Scientist: The site on this target, a secreted protein from Pseudomonadaceae, is mostly strands, with hydrophobic side chains lying among charged ones. A nanobody has to cover the former while leaving the latter a partner or access to water.

The target is: MRLAALLPVLFLFAAAQASADSMRCGSTLISSGDTTSDAYSRCGEPTDRSYLGTRIVVGDWGQREEVRVEEWIYGPWNGMLYFVIFKGNRVDSIQSKRSD

The starting nanobody is: DVQLVESGGGLVQAGGSLRLSCAASGFTFKIASMYWGRQAPGKGREWVSGINHNGDDTAYASSVKGRFTISRDNAKNTLYLQMNNLKPEDTALYYCAKGKSGGELTSDLDEYAYWGQGTQVTVSS

Computed backbone of the complex, before any changes:
């Protein structure tokens, strides 16, 4: 005689670092795929920027390219910092973290 | 110009304590990840500890975990290292460093953009 294992479904919600695919700058928005020119014209000068080196990426047509990787930091805005990663001249990812 | 100026080093007996400070200028301190490294005589530089921009994430080398505490005061643009239960093997030149990225903390010294000149800590037995 064997009792079937009963399992309470434990949903472990990690307290998320807020990961955003977009960043609001006043009435405008920056999203993945937007250019550095888009970010600068819409959001202005970042609080800081850093060069993170290069990466090899595969382009839309299968070609291999070496691209520069930069990080632009915006904020604090409403208690949040935004870490925008550019690969080449395009937004690759946006991560938000609390400033305090 | 980025400047990182360490202070608080000195001679201390084993089991003693010291608090190191690093005064930062020339960048927005409150958004940067900051680090301590050290270099013992005749050895390469090694990572000691790191702290993210607001201090809610910290990391330590295994050799100092539980004895050293990294902290920061963003209002004073100052990084700290509280060193307790010091041992002769902690004798080194201690350096403050600024990370290249505001992302996750790293123990990879090649990912640090700027280094201070260091402050000497000497632990006598």
């Amino acid at each position: 005689m064997r009792l079937a294992a009963l399992l309470p479904v434990l949903f472990l919600f990690a307290a998320a670092q807020a990961s955003a695919d977009s960043m609001r700058c006043g009435s405008t928005l920056i999203s993945s795929g937007d250019t550095t020119s888009d970010a600068y014209s819409r959001c202005g000068e970042p609080t800081d920027r850093s060069y993170l080196g290069t990466r090899i990426v595969v382009g839309d047509w299968g070609q291999r390219e070496e691209v520069r990787v930069e990080e632009w930091i915006y904020g604090p805005w409403n208690g949040m910092l935004y870490f925008v990663i550019f690969k080449g001249n395009r937004v690759d990812s946006i991560q938000s973290k609390r400033s305090d | 110009d980025v400047q990182l100026v360490e202070s608080g080093g000195g001679l201390v007996q084993a089991g003693g304590s010291l608090r190191l400070s690093c005064a930062a200028s020339g960048f927005t301190f409150k958004i940067a990840s900051m680090y301590w490294g050290r270099q013992a005589p005749g050895k390469g530089r090694e990572w000691v500890s790191g702290i993210n921009h607001n201090g809610d994430d910290t990391a330590y080398a295994s050799s100092v975990k539980g004895r050293f505490t990294i902290s920061r005061d963003n209002a004073k643009n100052t990084l700290y290292l509280q060193m307790n239960n010091l041992k002769p093997e902690d004798t080194a030149l201690y350096y403050c460093a600024k990370g290249k990225s505001g992302g996750e903390l790293t123990s990879d010294l090649d990912e640090y953009a700027y280094w201070g000149q260091g402050t000497q800590v000497t632990v006598s037995s």

How do they meet?

Colleague: Every structure and outcome here is a prediction, with no measured affinity behind it. Numbering is sequential along each chain, not an antibody scheme. In the binder's CDR1, I31 rests against target T47, D48, I73 and L81. In CDR2, H53 and N54 hold the target's C-terminal end. In CDR3, K98 forms a salt bridge with target D48, while K100, S101 and G102 hydrogen-bond to target S50 or E71.

Scientist: In the first round, is binding preserved, improved or reduced following S101K+E111D?

Colleague: Improved, by prediction, so this becomes the working design. Lysine keeps serine's contact with target L52 but loses its hydrogen bond to target E71, which gains one from the binder's G103 backbone. Binder T28 and E104 let go of target T47 and Q17, and position 111 in CDR3 has no steady contact either way. These changes don't clearly explain the gain.

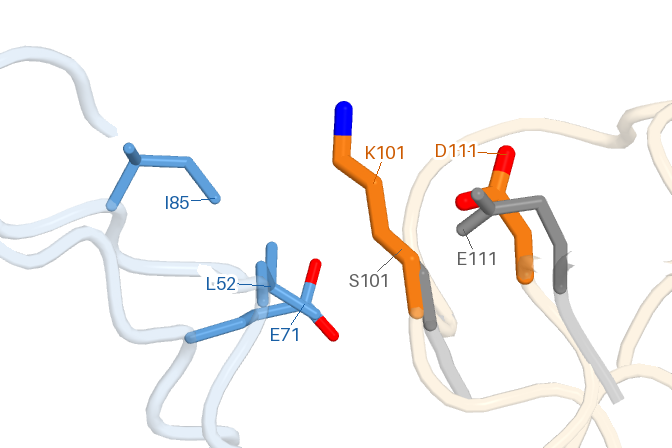
S101K+E111D beside target L52, E71 and I85, with old side chains gray, new ones orange and target residues blue. Dashes in these pictures mark polar contacts in a single prediction; only those that persist from model to model count as bonds in the text.

Scientist: Would dropping G102D+G103K mean missing a better binder?

Colleague: No, predicted binding declines sharply. Both glycines hydrogen-bond through their backbones to target E71, and G103 also to target K97, whereas the variant cannot be placed reliably. Putting like charges near those partners may be the trouble.

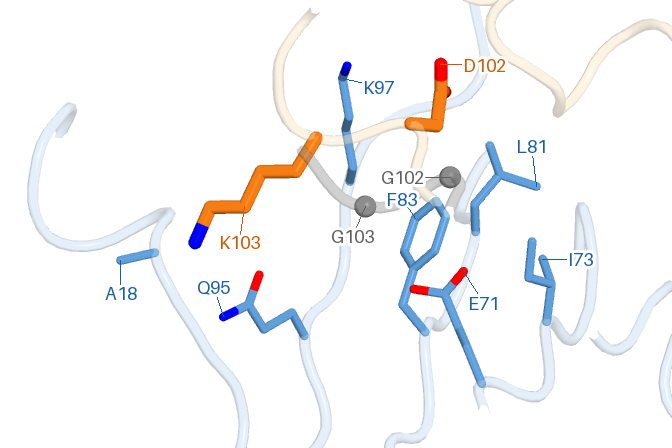
G102D+G103K with target E71, F83 and K97.

Scientist: If we make I31V+Y112L, do we lose affinity?

Colleague: No, we are predicted to gain it, and both edits carry forward. The smaller valine still meets target T47, I73 and L81, and binder T28 returns to target T47. Position 112 in CDR3 has no lasting contact before or after. Valine may let CDR1 settle better, but neither edit is tested alone.

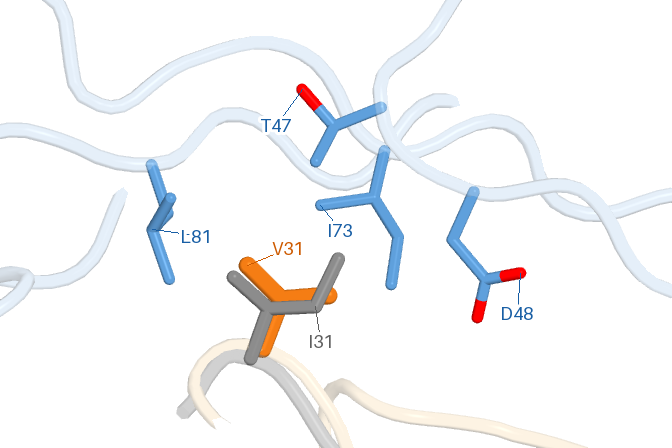
I31V among target T47, D48, I73 and L81.

Scientist: Does V31L+G103N retain, exceed or fall short of the working design's binding?

Colleague: It falls far short in the prediction, with no dependable bound arrangement. Leucine branches farther out than valine and may fit poorly against target I73 and L81. Asparagine could also disturb the backbone bond from 103 to target K97.

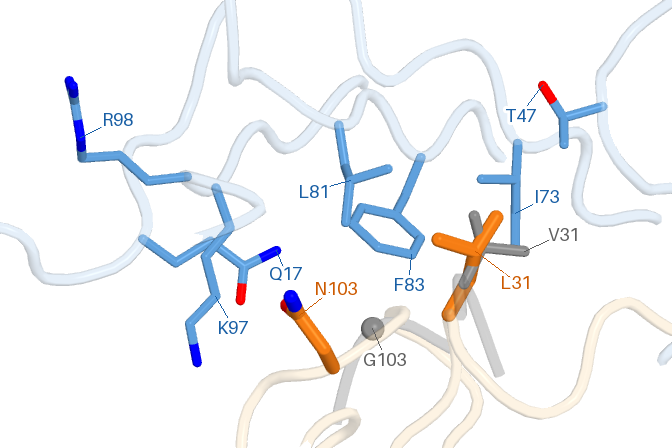
V31L+G103N with target T47, I73, L81 and K97.

Scientist: What happens to binding following N54R+K98R?

Colleague: It is predicted to be greatly reduced, and the placement becomes uncertain. Arginine keeps the charge at 98, but its broader tip may not suit the bridge to target D48. At 54, it may be too long for asparagine's place beside target R98 and D100.

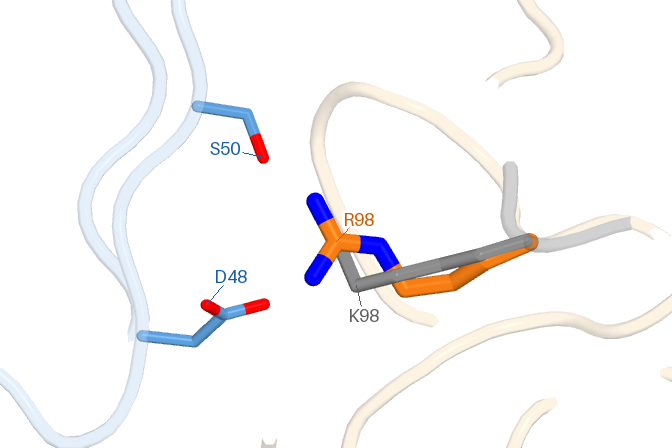
K98R laid onto the earlier design's pose, near target D48 and S50.

Scientist: Would dropping K101R mean missing a better binder?

Colleague: Yes, it is predicted to bind better, and it joins the working design. Lysine touches only target L52. Arginine also lies against target E71 and I85 and forms a salt bridge with that glutamate. Its flat, charged guanidinium group probably suits this mixed patch by supplying packing and charge pairing together.

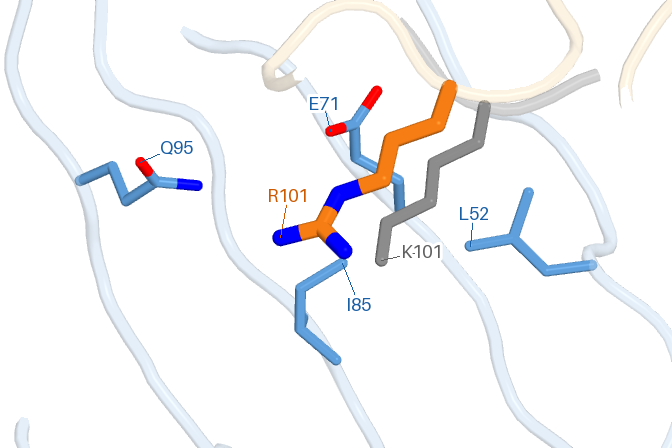
K101R with target L52, E71 and I85.

Scientist: If we make G103F+S107T, do we lose affinity?

Colleague: No, computed affinity is about the same, so the working design stands. Phenylalanine keeps the backbone bonds to target E71 and K97 and adds packing against target F83, Q95 and K97. Position 107 in CDR3 stays unengaged. Evidently 103 has room for a ring, though extra contact need not bring a gain.

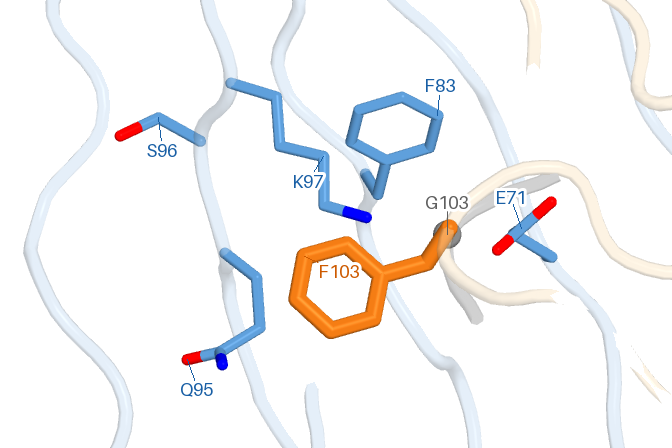
G103F beside target E71, F83, Q95 and K97.

Scientist: How does K30S+E104P measure up to the working design?

Colleague: Its predicted binding falls short. Neither original residue holds the target steadily, and the replacements only graze target L81 and Q17, respectively. However, binder G103 loses its bonds to target E71 and K97. The neighbouring proline may restrict the backbone unfavorably, though K30S could contribute.

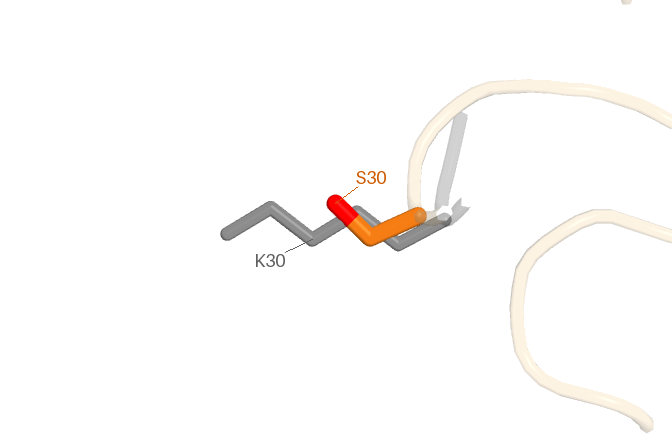
K30S, with no target residue close enough to draw.

Scientist: Is binding preserved, improved or reduced following G103F+S107D?

Colleague: Preserved, in the prediction, and neither edit is kept. The ring again meets target F83, Q95 and K97 with its backbone bonds intact, and aspartate finds no partner. Binder N54 loses its bond to the target R98 backbone, with no apparent net cost.

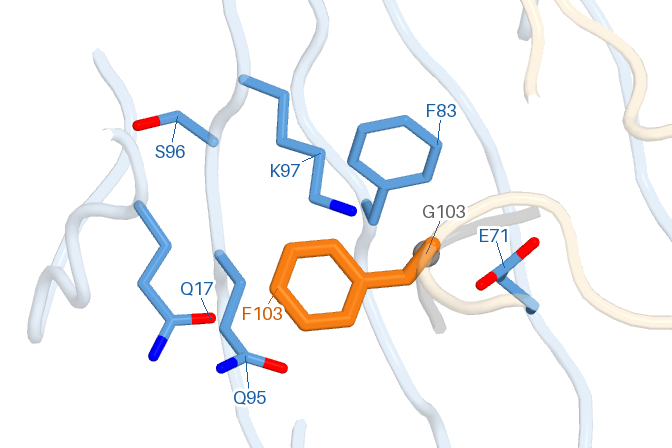
G103F with target Q17, E71, F83, Q95 and K97.

Scientist: Would leaving out R101F+E104D mean missing a better binder?

Colleague: No, expected binding is far weaker, and no trustworthy complex emerges. Phenylalanine cannot replace arginine's salt bridge to target E71. Yet serine and lysine hold a pose without that bridge, so the rigid, nonpolar ring may itself fit badly. Shortening the unengaged E104 could also matter.

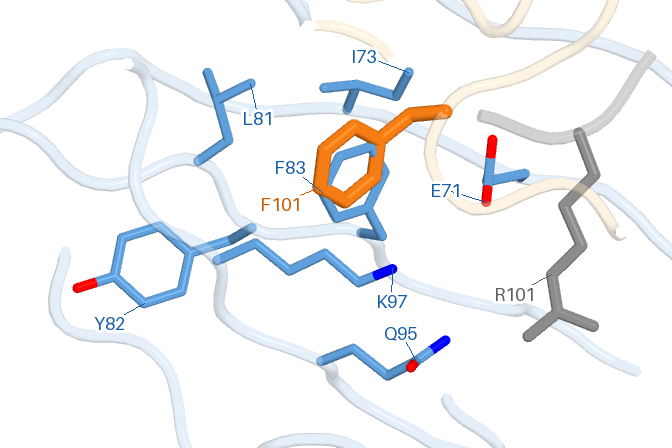
R101F laid onto the earlier design's pose, with target E71, I73 and F83.

Scientist: Does A59W+T106W cost us affinity?

Colleague: Yes, modelled affinity falls. Neither 59 in CDR2 nor 106 in CDR3 holds the target before or after, so the bulky rings seem to act indirectly. Binder V31, H53 and K100 gain contacts with target D48, F83 and L52, respectively, but CDR1 leaves target T47 and binder K98 loses its salt bridge.

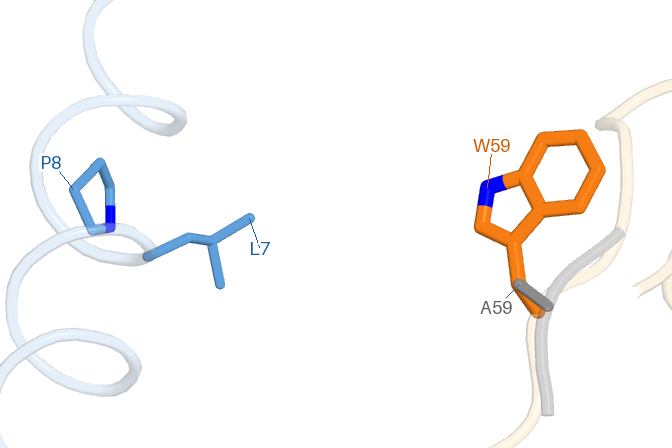
A59W with target L7 and P8.

Scientist: Does N54S+S107F retain, exceed or fall short of the working design's binding?

Colleague: It is predicted to retain it, and is not carried forward. Serine still touches target D100 but gives up asparagine's bonds to the backbone of target R98 and D100, suggesting that these are dispensable. Phenylalanine at 107 finds nothing to hold.

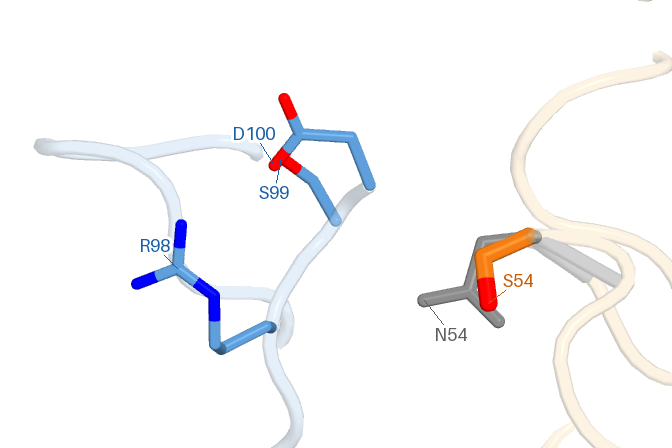
N54S beside target R98, S99 and D100.

Scientist: How does binding respond to D57I+G102A?

Colleague: The prediction has it greatly reduced. Alanine keeps the backbone bond to target E71 and adds contact with target F83, while 57 in CDR2 stays unengaged. Again CDR1 loses target T47, and the bridge to target D48 breaks. The added methyl may nudge the binder out of place, although D57I cannot be excluded.

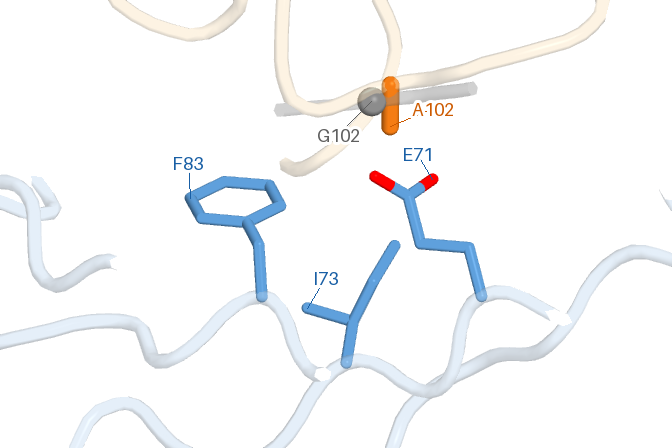
G102A with target E71, I73 and F83.

Scientist: Would skipping T58I mean missing a better binder?

Colleague: No, it is expected to bind about the same. Neither side chain at this CDR2 position engages the target, and a new contact between binder H53 and target F83 brings no evident benefit.

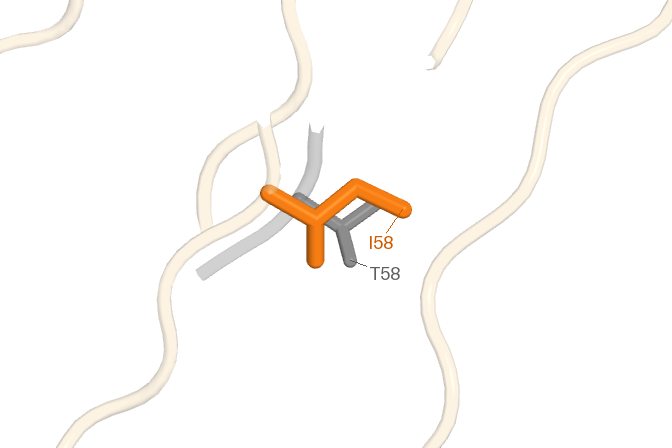
T58I, with no target residue near enough to show.

Scientist: If we make V31W, do we lose affinity?

Colleague: Yes, predicted affinity falls steeply, and the nanobody has no convincing placement. The space valine occupies against target T47, I73 and L81 is probably too small for an indole ring, however hydrophobic it is.

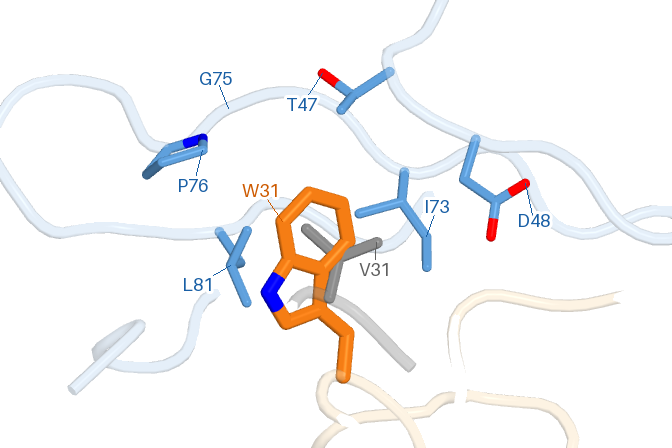
V31W among target T47, I73, P76 and L81.

Scientist: Where does H53W+N54D stand against the working design?

Colleague: Far short in computed binding, with the complex left uncertain. H53 nestles against target L81, K97 and S99 and hydrogen-bonds to the target R98 backbone. Tryptophan may overfill that spot, while aspartate at 54 may be repelled by target D100.

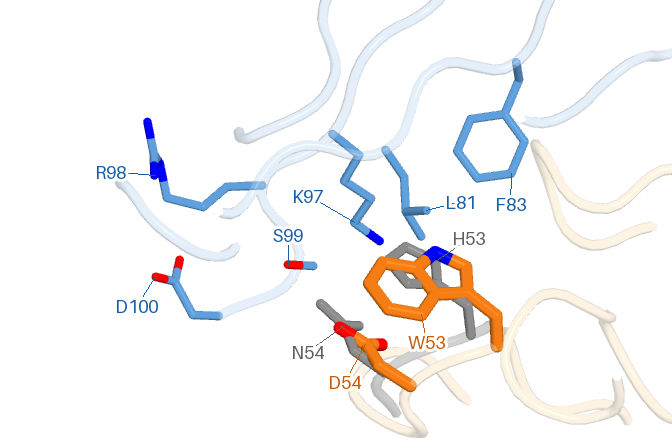
H53W+N54D with target L81, K97, R98 and D100.

Scientist: Is binding preserved, improved or reduced following H53N?

Colleague: Greatly reduced, by prediction. Asparagine keeps only the contact with target K97, and the nanobody shifts. Binder D56 now pairs with that lysine, while binder G103 trades it for target Q17. Histidine's compact ring seems to combine packing and hydrogen bonding in a way the amide cannot.

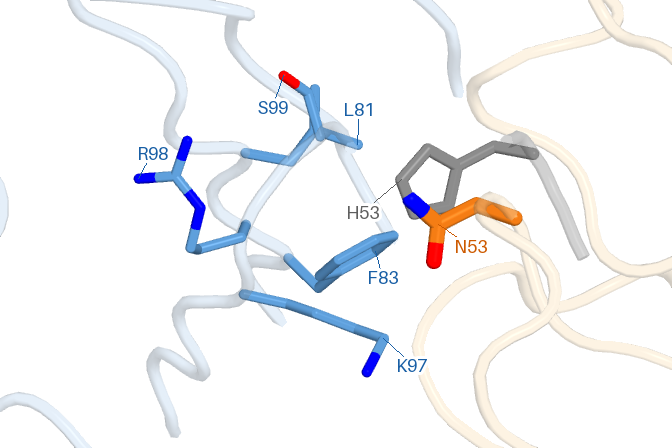
H53N with target L81, K97, R98 and S99.

Scientist: Would dropping T58K mean missing a better binder?

Colleague: No, modelled binding is about level. Lysine, like threonine and isoleucine, makes no lasting target contact here, which probably explains the tolerance.

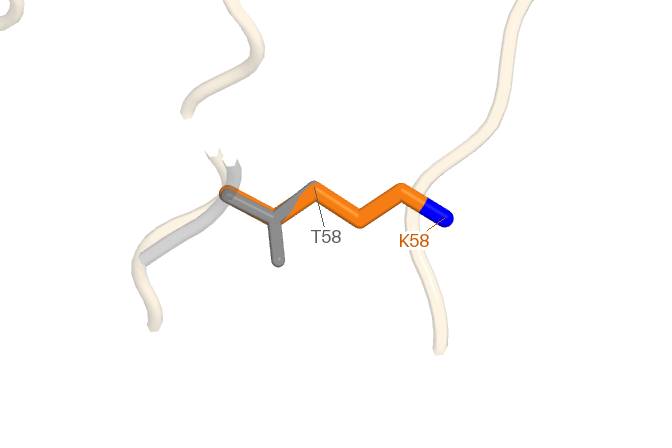
T58K, with no target residue within drawing range.

Scientist: Do we lose affinity with E104Q+S107K?

Colleague: No, predicted affinity is kept, and the working design is unchanged. Neither CDR3 position grips the target before or after, so making them more positive appears to matter little.

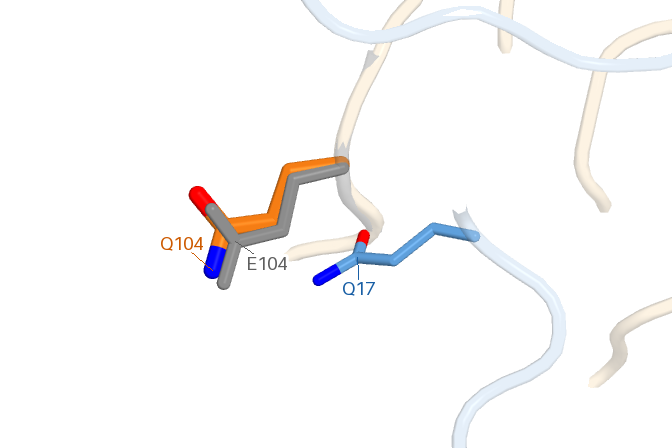
E104Q with target Q17.

Scientist: Which design ranks highest overall?

Colleague: The one carrying I31V+S101R+E111D+Y112L, which is predicted to bind far better than the start and has a confidently modelled interface.

Its sequence is: DVQLVESGGGLVQAGGSLRLSCAASGFTFKVASMYWGRQAPGKGREWVSGINHNGDDTAYASSVKGRFTISRDNAKNTLYLQMNNLKPEDTALYYCAKGKRGGELTSDLDDLAYWGQGTQVTVSS

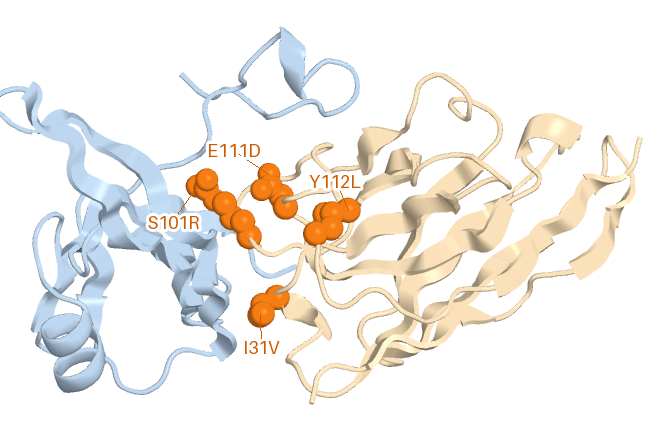
The final complex, with the target pale blue, the binder pale orange and side chains that differ from the start as orange spheres.

Scientist: So what does this target want from a binder?

Colleague: The predictions favor a small, branched hydrophobe such as valine at 31, against target T47, I73 and L81, and histidine at 53, bonded to the target R98 backbone. In CDR3 they favor lysine at 98 for target D48, arginine at 101 for target E71 and its hydrophobic neighbours, and backbone hydrogen bonds from 100, 102 and 103. Glycine is the safest choice at 102, although the evidence there and at 98 comes from paired edits.

They tolerate serine at 54, phenylalanine at 103 and varied residues at 58 and 107. They argue against tryptophan at 31 and asparagine at 53 and, less directly, against leucine at 31, large rings at 53 or 101, proline at 104 and like charges facing each other. Added packing is a poor trade when the contacts with target T47 and D48 are lost.